# Side-chain swaps in a nanobody against a nucleotidyl transferase domain

The surface covered by the starting nanobody comprised one face of a helix, the neighbouring strand and the loop that follows it. The target was a polymerase nucleotidyl transferase domain-containing protein from Aurantimonadaceae, possibly represented by a single domain. All structures and binding effects described here were computed rather than measured, and may be mistaken.

Target sequence: MAAVTISERKTREAARRSQAAARVAARLQNFARDEGGRFVLFGSAARGTMSYKSDFDVLVDFPLEREHAAFAFLEDLCRSEGLDLDALTLRTMSEVFLHRNQADLRVLA

Starting nanobody (VHH): QVQLVESGGGSVQAGGSLRLSCAASGKTDSLLRVGWFRQAPGKEREGVAALMTITGRTYYADSVKGRFTVSLDNAKNTVYLQMNSLKPEDTALYYCAAAVSVSGSPLDPDQYNYWGQGTQVTVSA

Structure prediction before any mutation:
């Protein structure tokens, strides 16, 4: 039997990350609807084009009193699915960043 | 802008304790992660402990688990590292660091945006 190539391993990991991201996004949407906030995916996660090394890029936009629960939920879910979380809040976002990522946003609420 | 200033370093005998402090100023509400790193002569900087500012969740290097505790006092904008049962191997320059995003390993120095100047800890046998 032929050995798995580096290219094949990268392709399998990209598919795994994309499938995991879809499961995580669905659960994030349910949480946001139920708890009165939103998660906003950006980058390759929003596009559905995750590579073998892509981060799962998420803006966490919840009222302060629900932020703890939202971050805990997001972190635990990404850990269980083997995704590399990259999370931000509006307090750390710049206008330039939001402008450059406009076309790649996917709101989960 | 965030500024970090460490204090509390010094010399102790093995088995002793020290508490390091890191005073944060500036836009501290933008910080999502704070951490402690250390560097011994001739070695790479390594993560020691980290704390997620929103959840309070903590992370520790295996070499310090059970001996070191990271904590945050939000009222004082100060991060602490309580170091107990110190060993000569803990001798290093200790740095406070902070990040504005949750990205990568909490103990990876490349994931941190702001750094203090460091405080020396020396543990003698």

Residues are numbered sequentially along each chain, without an antibody numbering scheme. Each candidate carried one swap in the binder and was compared with the template, the best design up to that point.

## L32Q

Leu32, in CDR1, rested against the target's Phe71, Leu88 and Thr89. With L32Q, the binder was predicted to be far looser than the template. The candidate could not be placed reliably on the target, perhaps because a polar amide suited this largely hydrophobic patch poorly.

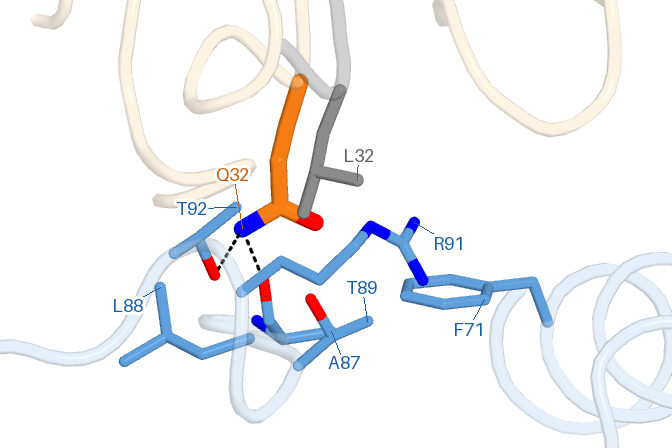
L32Q near target Phe71, Leu88 and Thr89, with the old side chain gray, the new one orange and target residues blue. Here and below, any dashes link polar atoms that lie close in one sampled model; the text counts only contacts that most of the models share.

## R57N

Arg57, in CDR2, formed salt bridges with Glu75 and Asp76 on the target helix, close to the like-charged Arg79. The predicted outcome of R57N for engagement of the target was a large loss. No dependable binding arrangement emerged. Asparagine is short and neutral, so it presumably could not replace the ionic pairing.

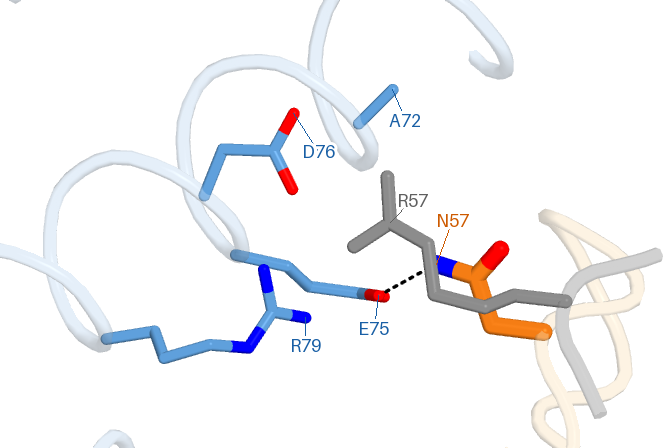
R57N with target Ala72, Glu75, Asp76 and Arg79.

## S30H

Ser30, in CDR1, only grazed the target's Arg91 and Thr92. The S30H variant was predicted to bind the target worse. His30 lay against both residues, and the binder's Val100 gained a backbone hydrogen bond to Thr92. These added contacts did not explain the decline.

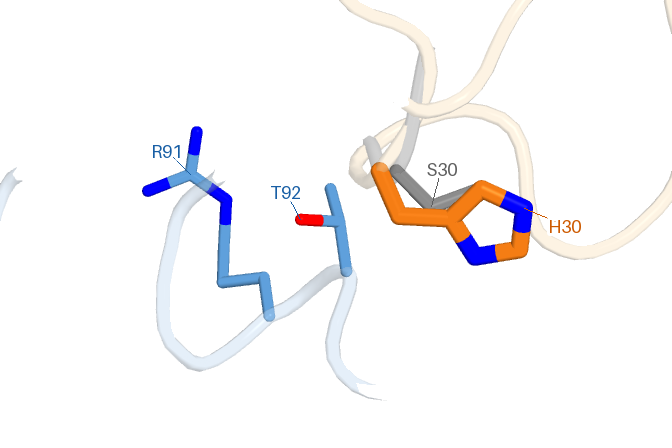
S30H with target Arg91 and Thr92.

## V102I

Val102, in CDR3, made a backbone-to-backbone hydrogen bond with Ala87 of the target strand. V102I gave a binder that was modelled as tighter than the template, and it was carried forward. Ile102 kept the bond and also packed against Phe71 and Ala87. Its extra carbon probably filled hydrophobic space between helix and strand.

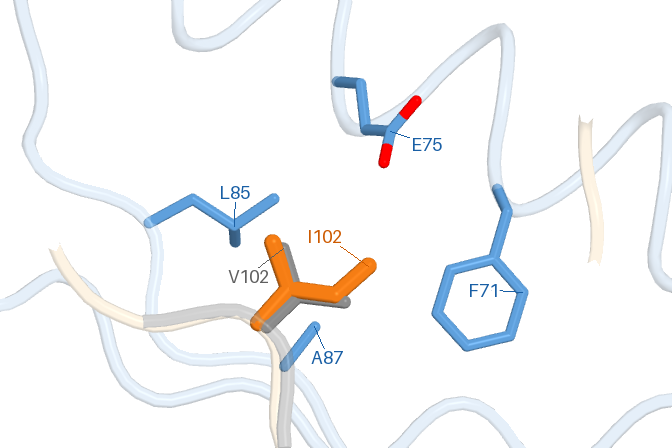
V102I with target Phe71, Glu75, Leu85 and Ala87.

## R57Q

R57Q replaced the binder arginine that paired with the target's Glu75 and Asp76. The computed effect on engagement was a large loss, and the position of the nanobody became uncertain. Glutamine reaches further than asparagine, yet both fared badly, suggesting that the acidic pair needed arginine's positive charge, and perhaps its full length.

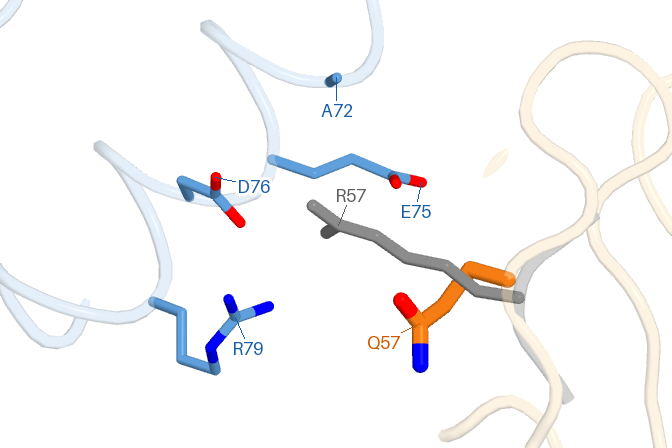
R57Q with target Ala72, Glu75, Asp76 and Arg79.

## M52N

Met52, in CDR2, made only marginal contact with the target's Glu75. The M52N variant was predicted to bind better and became the template. Asn52 hydrogen-bonded to Glu75, while the binder's Ile54 lost contact with His68. An amide able to donate a hydrogen bond was probably a better neighbour for the carboxylate than nonpolar methionine.

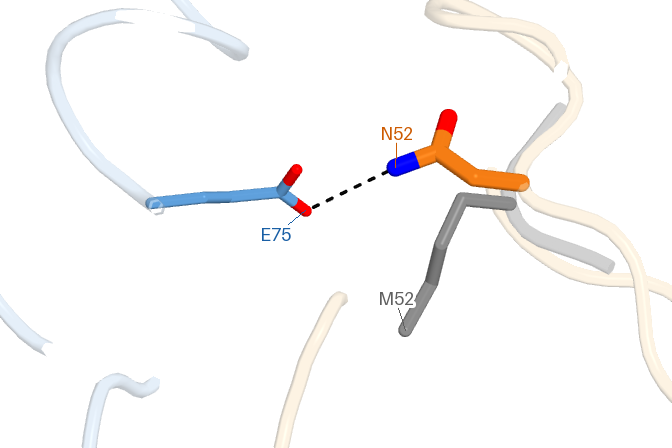
M52N with target Glu75.

## S105R

Ser105, in CDR3, had no persistent contact with the target. With S105R, the binder was expected to be tighter than the template, and the swap was retained. Arg105 formed salt bridges with the target's loop residues Asp55 and Asp84.

Other binder contacts shifted too. Tyr59 gained a hydrogen bond to Glu75, Ser101 one to Asp86, and Gly104 a backbone pairing with Leu85. Meanwhile, Lys27 lost its bond to the Arg91 backbone, Asp29 its packing against Arg91, and Val100 its packing against Thr92. The new charge pairs may have settled CDR3 along the strand, outweighing those losses.

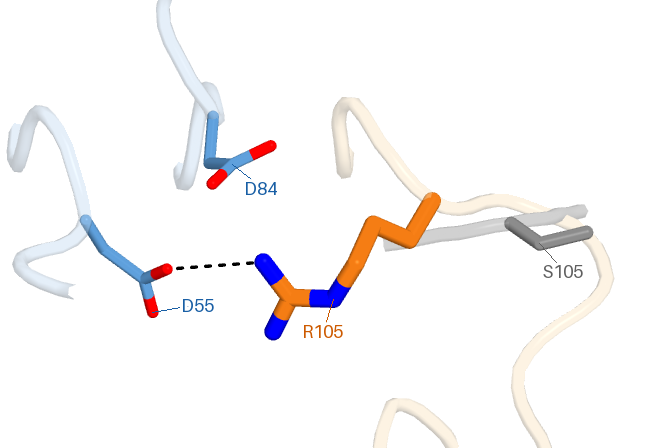
S105R with target Asp55 and Asp84.

## G104S

Gly104, in CDR3, paired through its backbone with the target's Leu85. G104S produced essentially no change in predicted engagement, so the template stood. Ser104 kept the pairing, added another hydrogen bond to the Leu85 backbone and touched Asp84, while the binder's Val100 returned to Thr92. A small side chain was apparently tolerated but brought no net benefit.

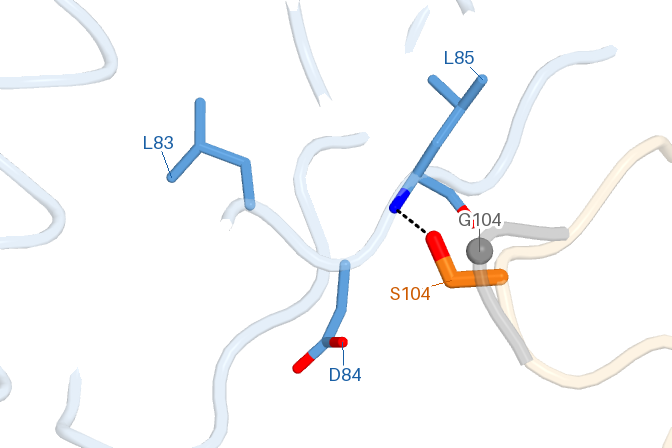
G104S with target Leu83, Asp84 and Leu85.

## Q111K

Gln111, further along CDR3, made no lasting contact with the target. The Q111K variant was computed to bind better and was adopted as the template. Lys111 formed a salt bridge with Asp55. The likely reason was that this acidic region could use another long, positively charged side chain alongside the binder's Arg105.

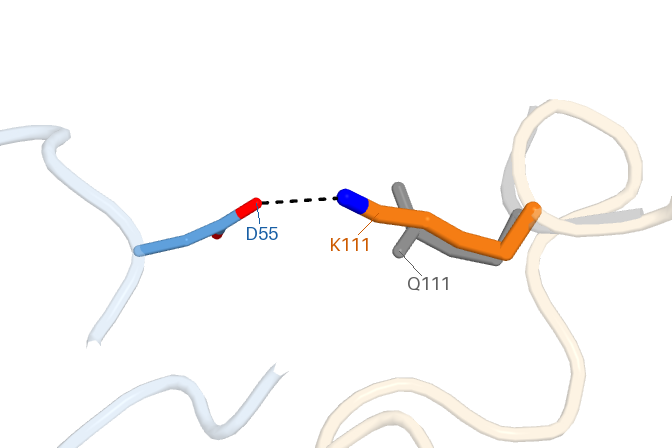
Q111K with target Asp55.

## L31I

Leu31, in CDR1, did not touch the target consistently. L31I left the binder on par with the template in the prediction and was not kept. Ile31 likewise made no regular contact, so exchanging these similar side chains probably left the interface undisturbed.

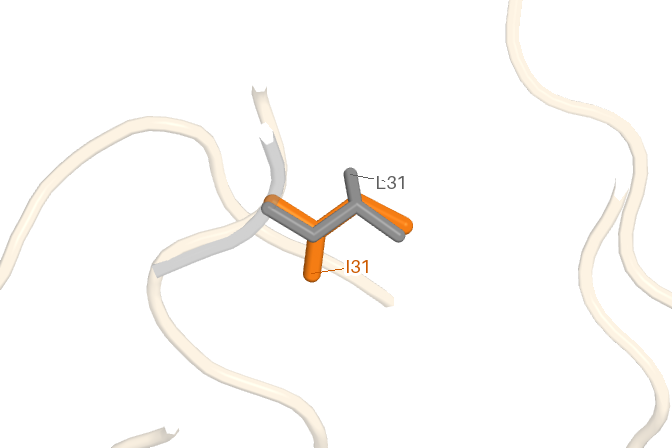
L31I, with no target residue close enough to be drawn.

## L32F

L32F put an aromatic ring in place of the binder leucine that contacted the target's Phe71, Leu88 and Thr89. The predicted result for engagement was a large loss. Phe32 touched Thr89 and Thr92 but no longer Phe71 or Leu88. Taken with L32Q, this suggested that the site required leucine's size and shape as well as its hydrophobicity.

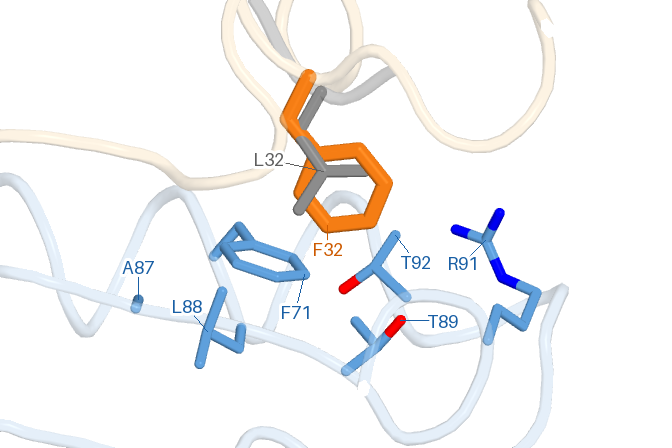
L32F with target Phe71, Leu88, Thr89 and Thr92.

## I102S

In the template, Ile102 lay against the target's Phe71 and paired with the Ala87 backbone. The I102S variant was predicted to bind worse. Ser102 preserved both contacts and added a hydrogen bond to Glu75. Since isoleucine outperformed both valine and serine, nonpolar bulk seemed to be worth more here than an extra polar bond.

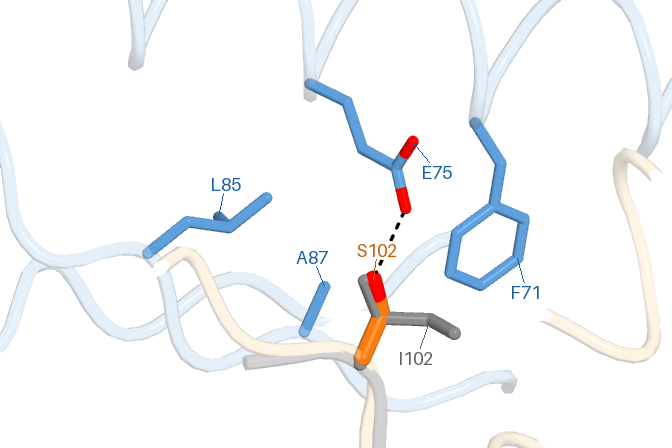
I102S with target Phe71, Glu75, Leu85 and Ala87.

## G104S with Lys111 present

G104S was tested on the template that now carried Lys111, where Gly104 still paired with the target's Leu85 backbone. The binder was modelled as about equal to the template, and glycine stayed. Ser104 kept the pairing, hydrogen-bonded to the backbones of Leu83 and Leu85, and touched Asp84. The binder's Asp29 gained a backbone hydrogen bond to Arg91, and Val100 met Thr92. As before, the additional contacts brought no evident advantage.

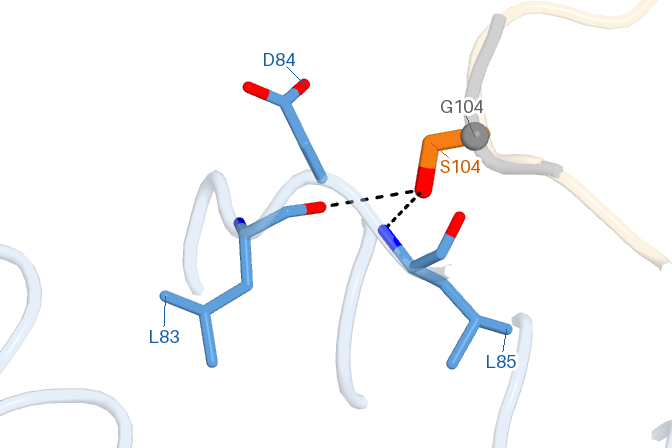
G104S with target Leu83, Asp84 and Leu85.

## R33Q

Arg33, in CDR1, had no stable contact with the target. The computed outcome of R33Q for engagement was an improvement, and this candidate became the template. Gln33 made no stable contact either, so the interface offered no direct explanation. An indirect effect on loop shape or charge was possible.

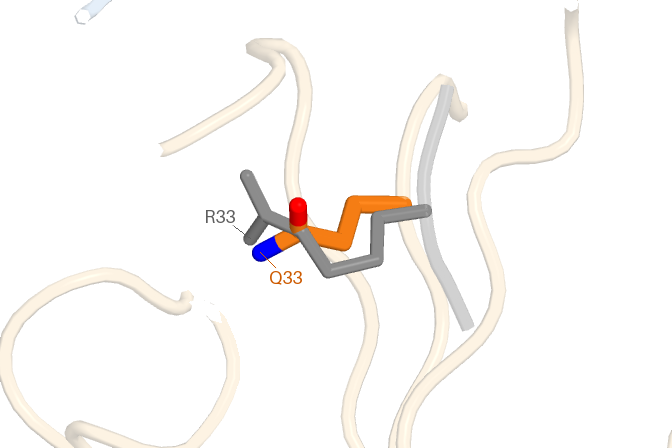
R33Q, with no target residue near enough to be shown.

## G104Q

G104Q placed a long polar side chain on the binder glycine that paired with the target's Leu85. The variant was predicted to bind worse. Gln104 hydrogen-bonded to Arg79 and the Glu75 backbone and lay against Asp84 and Leu85, but the backbone pairing with Leu85 disappeared. Elsewhere in the binder, Asp29 and Val100 gained contacts with Arg91 and Thr92, respectively, while Leu32 lost Thr89. Glycine and serine had both preserved the pairing, so glutamine's bulk may have pushed CDR3 away from the strand.

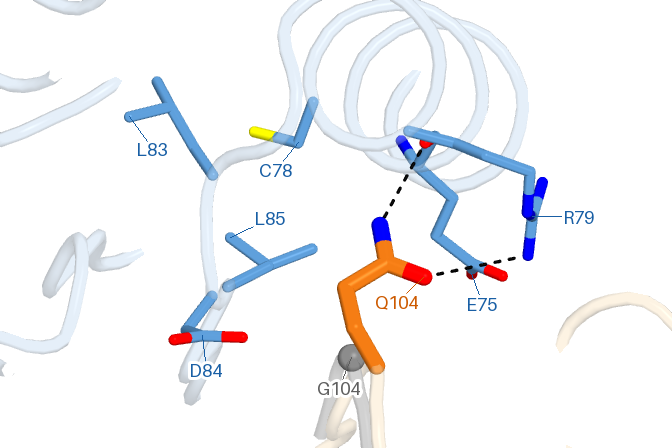
G104Q with target Glu75, Arg79, Asp84 and Leu85.

## S101N

Ser101, in CDR3, hydrogen-bonded to the target's Asp86 and rested against Leu88. With S101N, the binder was expected to hold about as tightly as the template, which was left unchanged. Asn101 made the same contacts, although the binder's Leu32 lost touch with Leu88. Either small hydrogen-bond donor appeared adequate.

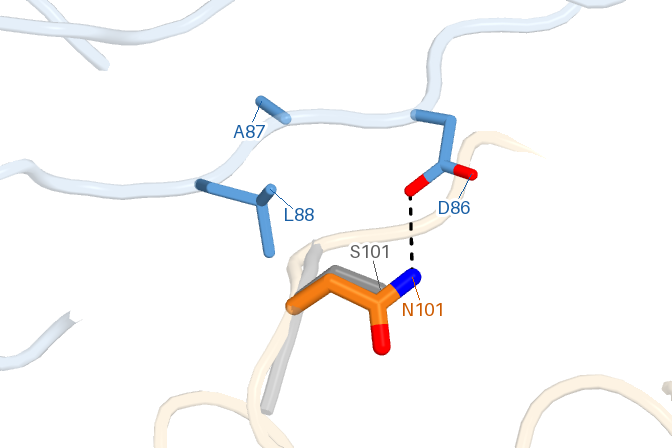
S101N with target Asp86, Ala87 and Leu88.

## Final design

The best design carried R33Q + M52N + V102I + S105R + Q111K. It was predicted to bind far better than the starting nanobody, and its interface was modelled with confidence.

Final sequence: QVQLVESGGGSVQAGGSLRLSCAASGKTDSLLQVGWFRQAPGKEREGVAALNTITGRTYYADSVKGRFTVSLDNAKNTVYLQMNSLKPEDTALYYCAAAVSISGRPLDPDKYNYWGQGTQVTVSA

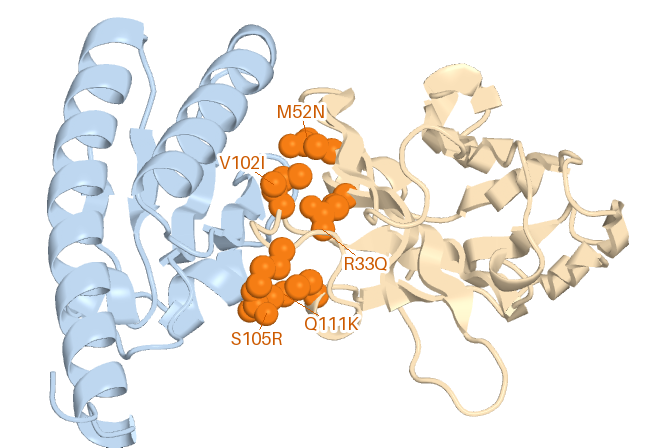
The final complex, with the target pale blue, the binder pale orange and side chains that differ from the start shown as orange spheres.

## What the target wanted from a binder

The predictions favored well-fitted aliphatic side chains at the hydrophobic centre: binder Leu32 against the target's Leu88 and Thr89, and Ile102 against Phe71. Binder Ile54 and Thr55 covered the adjoining helix face, although neither was varied.

Around that centre, the target's acidic residues favored positive charges and hydrogen-bond donors. In the final model, binder Arg57 paired with Glu75 and Asp76, Arg105 with Asp84, and Lys111 with Asp55. Binder Asn52 and Tyr59 hydrogen-bonded to Glu75, and either serine or asparagine at position 101 served Asp86. CDR3 also paired its backbone with the target's Ala87 and Leu85, which called for glycine or serine at position 104. Glutamine was preferred to arginine at binder position 33, for reasons that remained unclear.

The predictions argued most strongly against glutamine or phenylalanine at binder position 32 and neutral amides at 57. They also disfavored histidine at 30, serine at 102 and glutamine at 104. Each of those three added contacts yet lowered predicted binding, so extra contacts alone were a poor guide on this surface.